Client: This site on the Antitoxin VbhA domain-containing protein mixes greasy helical surfaces with acidic and basic side chains. How can an antibody Fv cover the first while accommodating the second?

Target: MAYEPCRYAQRWPELFESLDDDQKQRVSDALANNRLEGWEPQRDDVADLADREAGRIDTAEYIRRTMSKVTGGDPV

Starting Fv: VH: QVQLVQSGAEVKKPGASVKVSCKASGYTFRSSLMHWVRQAPGQGLEWMGETLQLYGFITYNEKFKGKATMTRDTSTSTAYMELSSLRSEDTAVYYCTILDLSPVPGNYWGQGTLVTVSS VL: DIVMTQTPLSLSVTPGQPASISCRSSQSLEGGYGSSSLEWYLQKPGQSPKLLIYKGSERASGVPDRFSGSGSGTGFTLKISRVEAEDVGVYYCFQGRFSRNTFGGGTKLEIK

The predicted pose of the binder on its target:
């Protein structure tokens, strides 16, 4: 089954260029399941997902990057 | 200290659904990548999917797309996994786990939830 | 999916003797970040799995030094230099390099 670009792949196609169709689909699925009300993935959020999927960063670095975007408001 | 406490064992008939809960404490729930793993009786461990709790990004193992639905309630620090259209082959222990908070011995697993599907 | 193949499927070891378990992945577990995305777990009877080795060769805290991990690329080995009765259980290798995580099929260790 051929990959159908999601809205983020249409907006930032360069972030998906290095991924095969299965990888592109997995990134698109993760983005589609976003349920945080009032928040929308930005380019760097999509880039981090693509980087992890490509193996350019590991899961620990991916989590570190996502947490670094959080202001000091998170509960302990 | 980090704890993952799962809901109790369930017995279901074929065709029913079940929702397993996993309540987290001792860390910031939204800062975790949580996984679900199943183990059928006498069988090995099988990865089902992961959720980055901060944004709700979910990746399912293809085998479980359409079978499993992972959700969470960040206000109660609780993750859920619902299994639909249960069959006897869905009989297994289901674990929630945080494989990545602790590359050193603090890798954390729930106690497991046995789901038994029988007629 | 990345296939993880463990050998042997089971082994029976006299206490005090060494044991060796192999894990092979269908794709390289080496990224550009300098370590292998390979872990070893032990599931003792009736318990949840516990981490033994991460990054291919790093022992988790509290794991005795008789356990060691080695290998790179697609081939990895867990060694127990002197098996003890408490080591009974099923050993699993695990990869998390991509967002597709996979366990090996498991290796049952028994005492002879």
């Amino acid at each position: 089954m051929a990959y159908e670009p999601c809205r983020y792949a249409q907006r930032w196609p360069e972030l998906f260029e290095s991924l095969d169709d299965d990888q592109k689909q997995r990134v698109s699925d993760a983005l589609a399941n976003n349920r945080l009300e009032g928040w929308e993935p930005q380019r760097d959020d999509v880039a981090d997902l693509a980087d992890r999927e490509a193996g350019r960063i590991d899961t620990a670095e991916y989590i570190r990057r996502t947490m670094s975007k959080v202001t000091g408001g998170d509960p302990v | 200290q980090v704890q993952l406490v799962q809901s109790g064992a369930e017995v279901k008939k074929p065709g029913a659904s079940v929702k397993v809960s996993c309540k987290a404490s001792g860390y910031t729930f939204r800062s975790s990548l949580m996984h679900w793993v199943r183990q059928a009786p006498g069988q090995g461990l099988e990865w089902m999917g992961e959720t980055l709790q901060l944004y709700g990004f979910i990746t399912y193992n293809e085998k479980f797309k359409g079978k499993a639905t992972m959700t969470r309630d960040t206000s109660t620090s609780t993750a859920y996994m619902e299994l639909s259209s249960l069959r006897s082959e869905d009989t297994a222990v289901y674990y929630c786990t945080i494989l990545d908070l602790s590359p050193v011995p603090g890798n954390y697993w729930g106690q497991g939830t046995l789901v038994t599907v029988s007629s | 999916d990345i296939v993880m193949t463990q050998t042997p499927l089971s082994l029976s070891v006299t206490p005090g003797q060494p044991a060796s378990i192999s894990c092979r992945s269908s794709q390289s577990l080496e990224g550009g970040y300098g370590s292998s995305s390979l872990e070893w777990y032990l599931q003792k009877p009736g318990q949840s799995p516990k981490l033994l080795i991460y990054k291919g060769s790093e022992r988790a805290s509290g794991v005795p030094d008789r356990f060691s991990g080695s290998g790179s690329g697609t081939g990895f080995t867990l060694k127990i230099s002197r098996v003890e009765a408490e080591d009974v259980g099923v050993y699993y290798c695990f990869q998390g390099r991509f967002s597709r995580n996979t366990f090996g099929g498991g290796t049952k260790l028994e005492i002879k």

Consultant: We can compare variants with the parent sequence, the best design so far, numbering each chain sequentially. Every structure and effect here is a computed prediction, with no laboratory measurement behind it.

Client: What about heavy p.Leu33Arg/p.Glu50Leu/p.Leu52Ile?

Consultant: Heavy Leu33 and Leu52 rest against target Ile63 and Tyr62, while heavy Glu50 forms a salt bridge with target Arg52. The variant ranks far worse and has no reliable placement. Removing an acid and adding a base near that arginine may be costly.

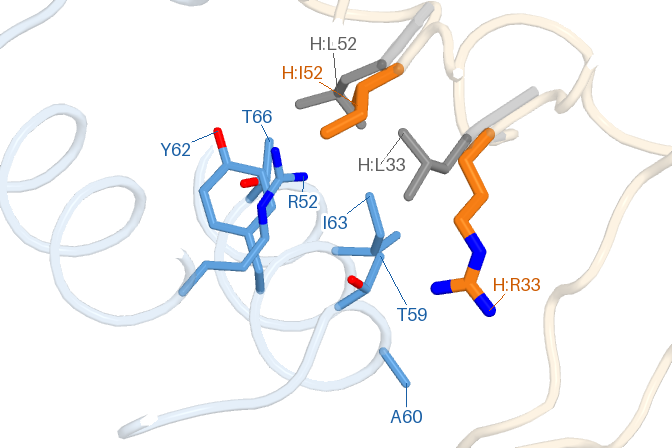
Heavy p.Leu33Arg/p.Leu52Ile near target Arg52, Tyr62 and Ile63, with old side chains gray, new ones orange and target residues blue. In every panel, a dashed line is a polar contact in that particular model; the discussion ignores those that don't recur across predictions.

Client: And heavy p.Leu33Ala/p.Leu52Gly/p.Tyr55Lys?

Consultant: Besides the same leucines, this changes Tyr55, which meets target Leu36, Trp39 and Thr66. The predicted loss is large, and the binding geometry becomes uncertain. It probably strips away too much nonpolar surface.

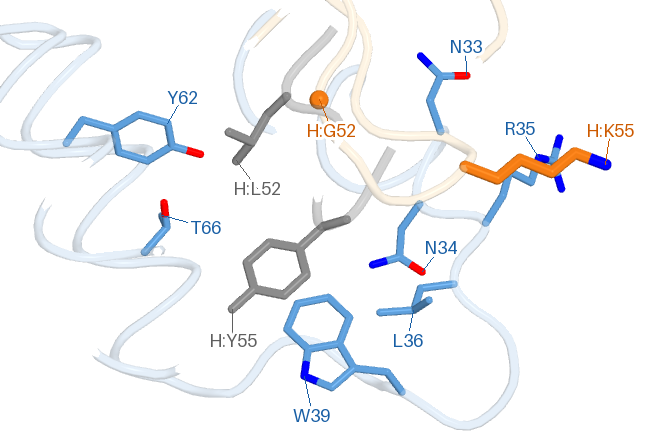
Heavy p.Leu52Gly/p.Tyr55Lys laid onto the parent's pose, near target Leu36, Trp39 and Tyr62.

Client: How does heavy p.Ser31Thr/p.Glu50Tyr/p.Phe57Thr fare?

Consultant: Ser31 touches target Met67, Glu50 pairs with target Arg52, and Phe57 nestles among target Ala30, Leu31, Trp39 and Leu49. This ranks worse, without a trustworthy pose. The missing salt bridge is again a suspect.

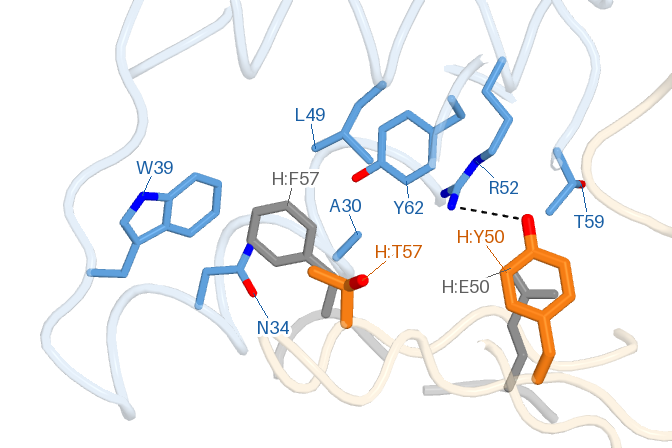
Heavy p.Glu50Tyr/p.Phe57Thr near target Trp39, Leu49 and Arg52.

Client: Take heavy p.Phe57Val/p.Ile58Tyr with light p.Tyr33Asn.

Consultant: Phe57 occupies that hydrophobic patch, Ile58 hydrogen-bonds through its backbone to target Asn33, and light Tyr33 lies along target Gly55, Ile57 and Asp58. The ranking is essentially unchanged, so the parent stays. Val57 reaches only Ala30 and light Asn33 disengages, but Tyr58 keeps the backbone bond and light Arg97 gains one to target Gly55. Either those rings are dispensable or other changes compensate.

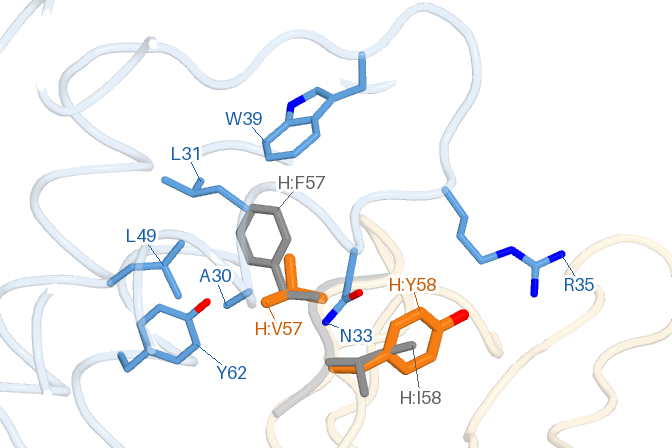
Heavy p.Phe57Val/p.Ile58Tyr near target Ala30, Leu31 and Asn33.

Client: What of heavy p.Tyr55Phe with light p.Ser37Gln/p.Gly96Thr?

Consultant: Tyr55 lies by target Trp39, light Ser37 has no lasting contact, and light Gly96 grazes target Thr59. A predicted gain makes this the parent sequence. Phe55 meets target Trp39 and Asp45, the new light residues only brush the target, and light Tyr33 gains target Glu61. Dropping the hydroxyl may ease burial of the ring, though its contribution isn't isolated.

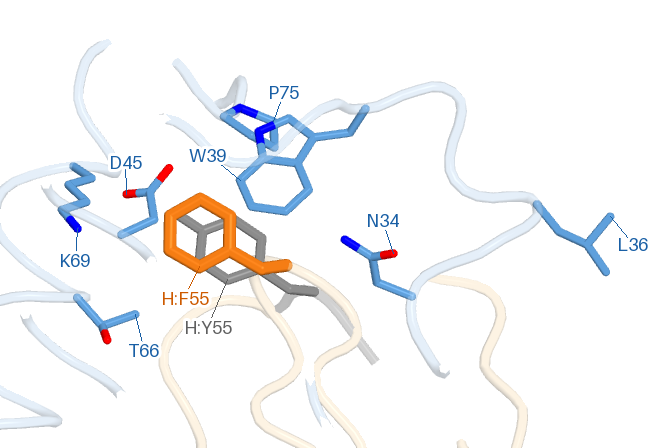
Heavy p.Tyr55Phe near target Trp39 and Asp45.

Client: Consider heavy p.Leu54Tyr/p.Ser102Lys with light p.Asn101His.

Consultant: Leu54 covers target Thr66 and Val70, Ser102 skims target Ile63 and Met67, and light Asn101 skims target Arg52. These mutations are expected to reduce affinity. Tyr54 keeps its partners and His101 hydrogen-bonds to Arg52, but Lys102 finds no partner and heavy Ile58 stops nestling against target Asn33. Lysine may suit that greasy stretch poorly.

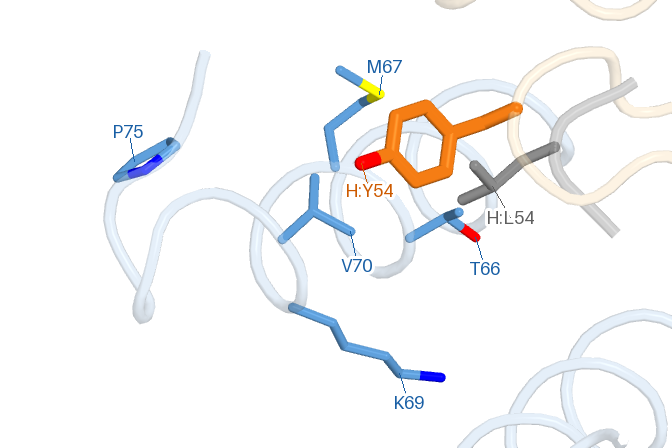
Heavy p.Leu54Tyr near target Thr66 and Val70.

Client: And heavy p.Leu33Asn/p.Ser102Phe with light p.Arg97Leu?

Consultant: Leu33 leans on target Ile63, Ser102 is marginally engaged, and light Arg97 brushes target Arg52, Ala54 and Gly55. It ranks worse. Phe102 reaches target Ile63, Arg64 and Met67, but Asn33 and Leu97 make only glancing contact and the pose shifts. Losing the leucine may outweigh the ring's new contacts.

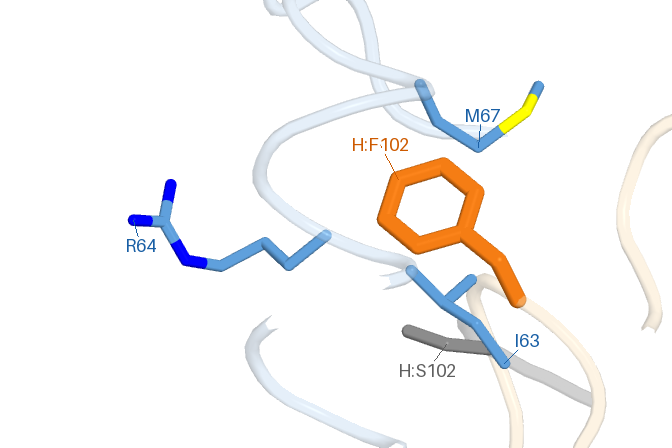
Heavy p.Ser102Phe near target Ile63, Arg64 and Met67.

Client: What happens with heavy p.Arg30Lys/p.Leu33Thr/p.Gly56Arg?

Consultant: Arg30 touches target Asp74, Leu33 meets target Ile63, and Gly56 grazes target Asn33 and Asn34. The result is a predicted loss. The Fv shifts, Arg56 reaches target Leu36, and light Arg100 pairs with target Asp29. However, Lys30 leaves Asp74 and Thr33 only skims Ile63, suggesting again that heavy position 33 prefers leucine.

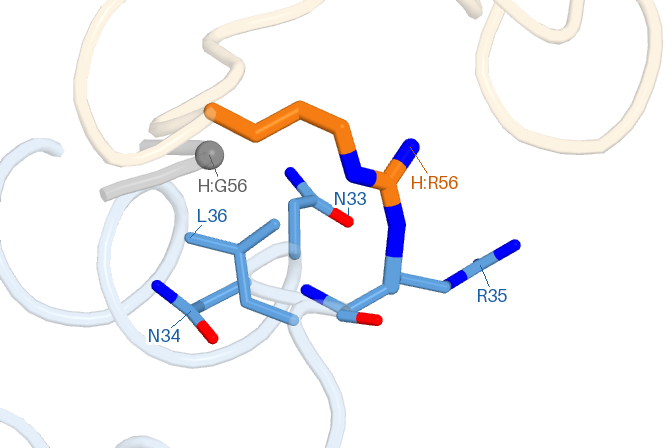
Heavy p.Gly56Arg near target Asn34 and Leu36.

Client: How about heavy p.Phe55Glu/p.Phe57Ile with light p.Gly32Arg?

Consultant: Both phenylalanines touch target Trp39, and light Gly32 shares a backbone hydrogen bond with target Gly55. Affinity is expected to fall sharply, and no dependable pose emerges. Since the variant with Val57 holds its rank, the charges look more suspect, especially Glu55 near target Asp45.

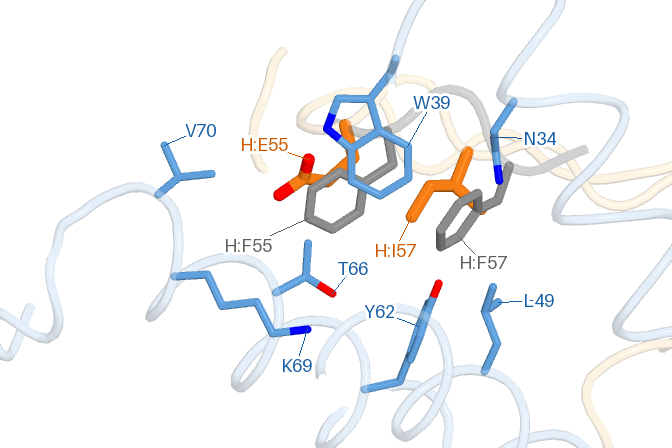
Heavy p.Phe55Glu/p.Phe57Ile near target Trp39, Leu49 and Tyr62.

Client: Take heavy p.Pro103Ile with light p.Gly31His/p.Tyr33His.

Consultant: Pro103 rests on target Met67, light Gly31 grazes target Gly55, and light Tyr33 spans target Ile57, Asp58 and Glu61. This ranks worse. His31 touches Ile57 and hydrogen-bonds to the Asp58 backbone, but Ile103 and His33 disengage, and heavy Arg30 loses target Asp74. Proline may help shape its loop toward Met67.

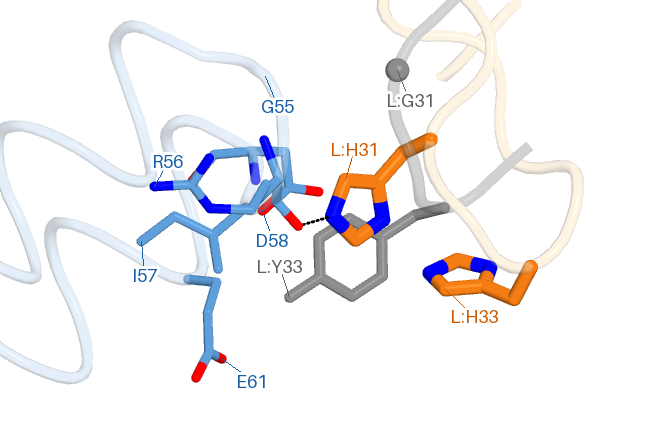
Light p.Gly31His/p.Tyr33His near target Ile57, Asp58 and Glu61.

Client: And heavy p.Arg30Asn/p.Phe55Val with light p.Tyr33His?

Consultant: Arg30 meets target Asp74, Phe55 meets target Trp39 and Asp45, and light Tyr33 extends to target Glu61. A loss is predicted. In a shifted pose, Asn30 misses Asp74, Val55 trades Asp45 for target Thr66, and His33 keeps Ile57 and Asp58 but not Glu61. The shorter side chains may lack the reach.

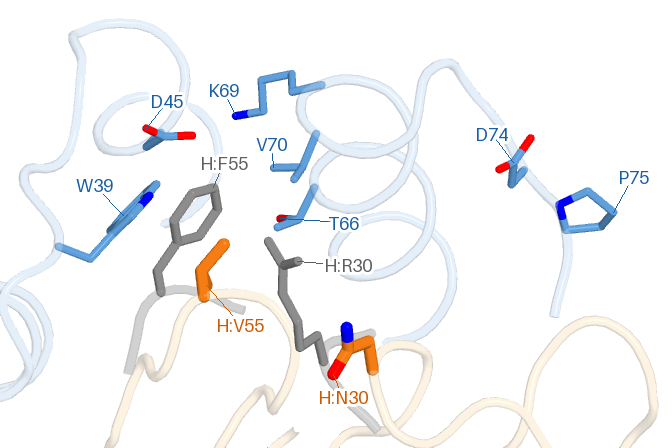
Heavy p.Arg30Asn/p.Phe55Val near target Trp39, Thr66 and Asp74.

Client: What about heavy p.Glu50Ser/p.Phe55Leu/p.Ile58Val?

Consultant: The original residues engage target Arg52, Trp39 and Asn33, respectively. This ranks far worse, with no credible placement. Every variant lacking Glu50 shares that uncertainty, which implicates the salt bridge, though losing the ring may contribute.

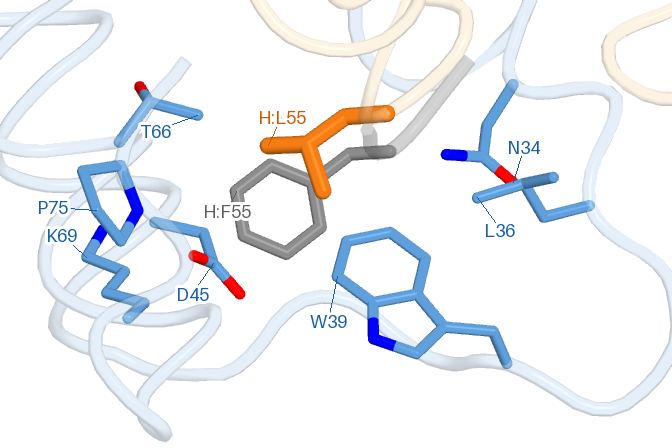
Heavy p.Phe55Leu near target Trp39 and Asp45.

Client: Consider heavy p.Val104Met with light p.Gly32Val/p.Arg100Leu.

Consultant: Val104 has no stable contact, light Gly32 bonds to the target Gly55 backbone, and light Arg100 crowds target Arg26. The variant is expected to enhance affinity and becomes the parent sequence. Met104 stays unengaged and light Tyr33 loses target Glu61, but Val32 settles against target Arg56 and Ile57. Leu100 still touches Arg26, now without like-charge repulsion. Either that relief or the valine could explain the gain.

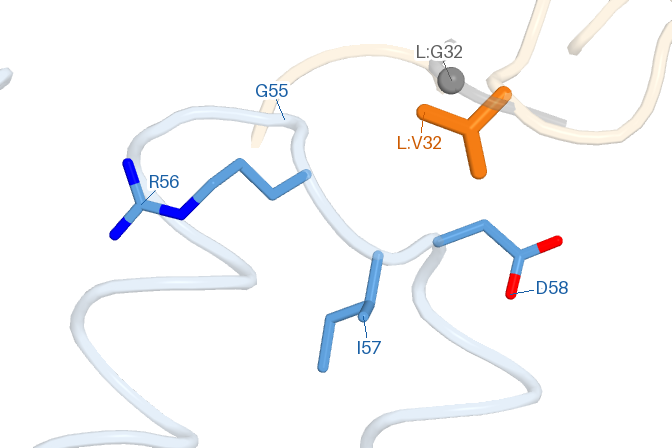
Light p.Gly32Val near target Gly55, Arg56 and Ile57.

Client: How does heavy p.Asp100Leu/p.Ser102Leu with light p.Ser99Ala do?

Consultant: Asp100 sits against target Thr59 and Ile63, Ser102 touches Ile63, and light Ser99 hydrogen-bonds to target Glu53. It ranks better and is carried forward as the parent. Both leucines cover target Ala60 and Ile63, with Leu102 also reaching Met67, while Ala99 touches Glu53 without the bond. Replacing polar groups on this hydrophobic face probably lowers the cost of shedding water.

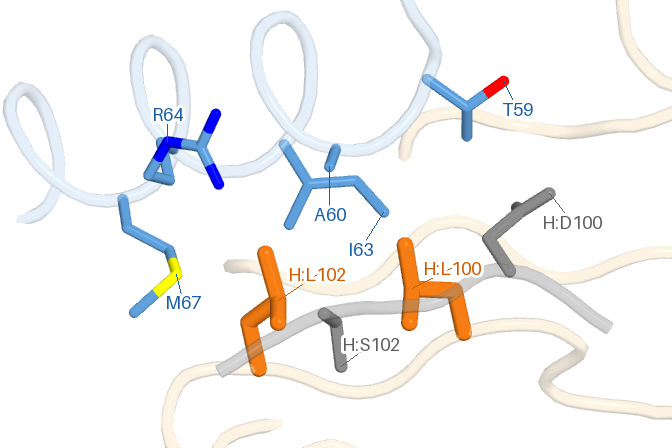
Heavy p.Asp100Leu/p.Ser102Leu near target Ala60, Ile63 and Met67.

Client: And heavy p.Leu52Gln/p.Leu100Val with light p.Asn101Thr?

Consultant: Leu52 touches target Tyr62 and Thr66, heavy Leu100 covers target Ala60 and Ile63, and light Asn101 has no regular partner. This gives a predicted loss. Gln52 and Val100 keep the same neighbors and Thr101 stays unengaged, while heavy Pro103 loses target Met67 and other contacts form. The contacts don't settle the cause, though a more polar or smaller side chain may fit less well.

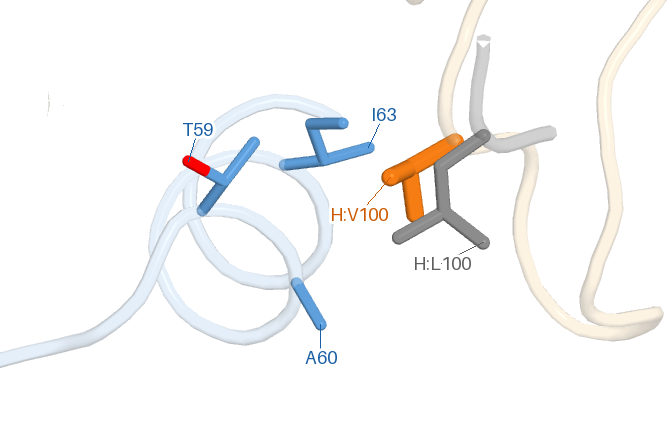
Heavy p.Leu100Val near target Thr59, Ala60 and Ile63.

Client: Which design comes out on top?

Consultant: It combines heavy p.Tyr55Phe/p.Asp100Leu/p.Ser102Leu/p.Val104Met with light p.Gly32Val/p.Ser37Gln/p.Gly96Thr/p.Ser99Ala/p.Arg100Leu. It ranks far better than the start, with moderate confidence in the predicted interface.

Final Fv: VH: QVQLVQSGAEVKKPGASVKVSCKASGYTFRSSLMHWVRQAPGQGLEWMGETLQLFGFITYNEKFKGKATMTRDTSTSTAYMELSSLRSEDTAVYYCTILLLLPMPGNYWGQGTLVTVSS VL: DIVMTQTPLSLSVTPGQPASISCRSSQSLEGVYGSSQLEWYLQKPGQSPKLLIYKGSERASGVPDRFSGSGSGTGFTLKISRVEAEDVGVYYCFQTRFALNTFGGGTKLEIK

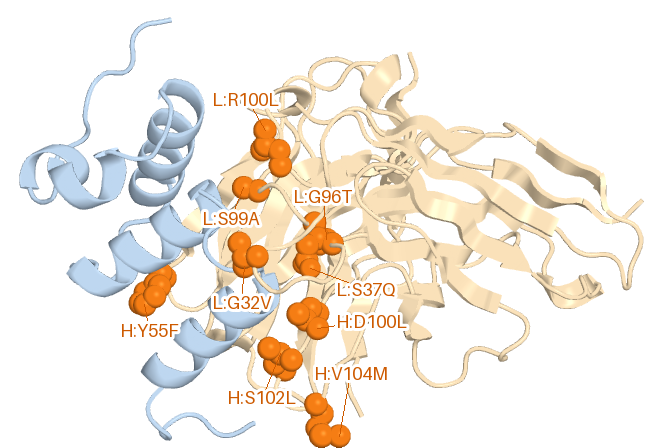
The whole final complex, with the target pale blue, the binder pale orange and side chains that differ from the start as orange spheres.

Client: So what does this target want from a binder?

Consultant: The predictions favor hydrophobic cover over the target helix from Ala60 to Val70, supplied by leucines at heavy 33, 52, 54, 100 and 102, plus Pro103. They favor phenylalanine at heavy 55 beside target Trp39, while heavy 57 appears to tolerate a smaller nonpolar residue. Charges are best kept where they have partners: heavy Glu50 with target Arg52 especially, and heavy Arg30 and Lys65 with target Asp74 and Asp29. On the light chain, they favor valine at 32 near target Ile57 and leucine at 100 near target Arg26.

They disfavor removing heavy Glu50, putting small or polar residues at heavy 33 or 52, and placing charge at heavy 55 or 102. Because the mutations come in groups, each preference remains an inference.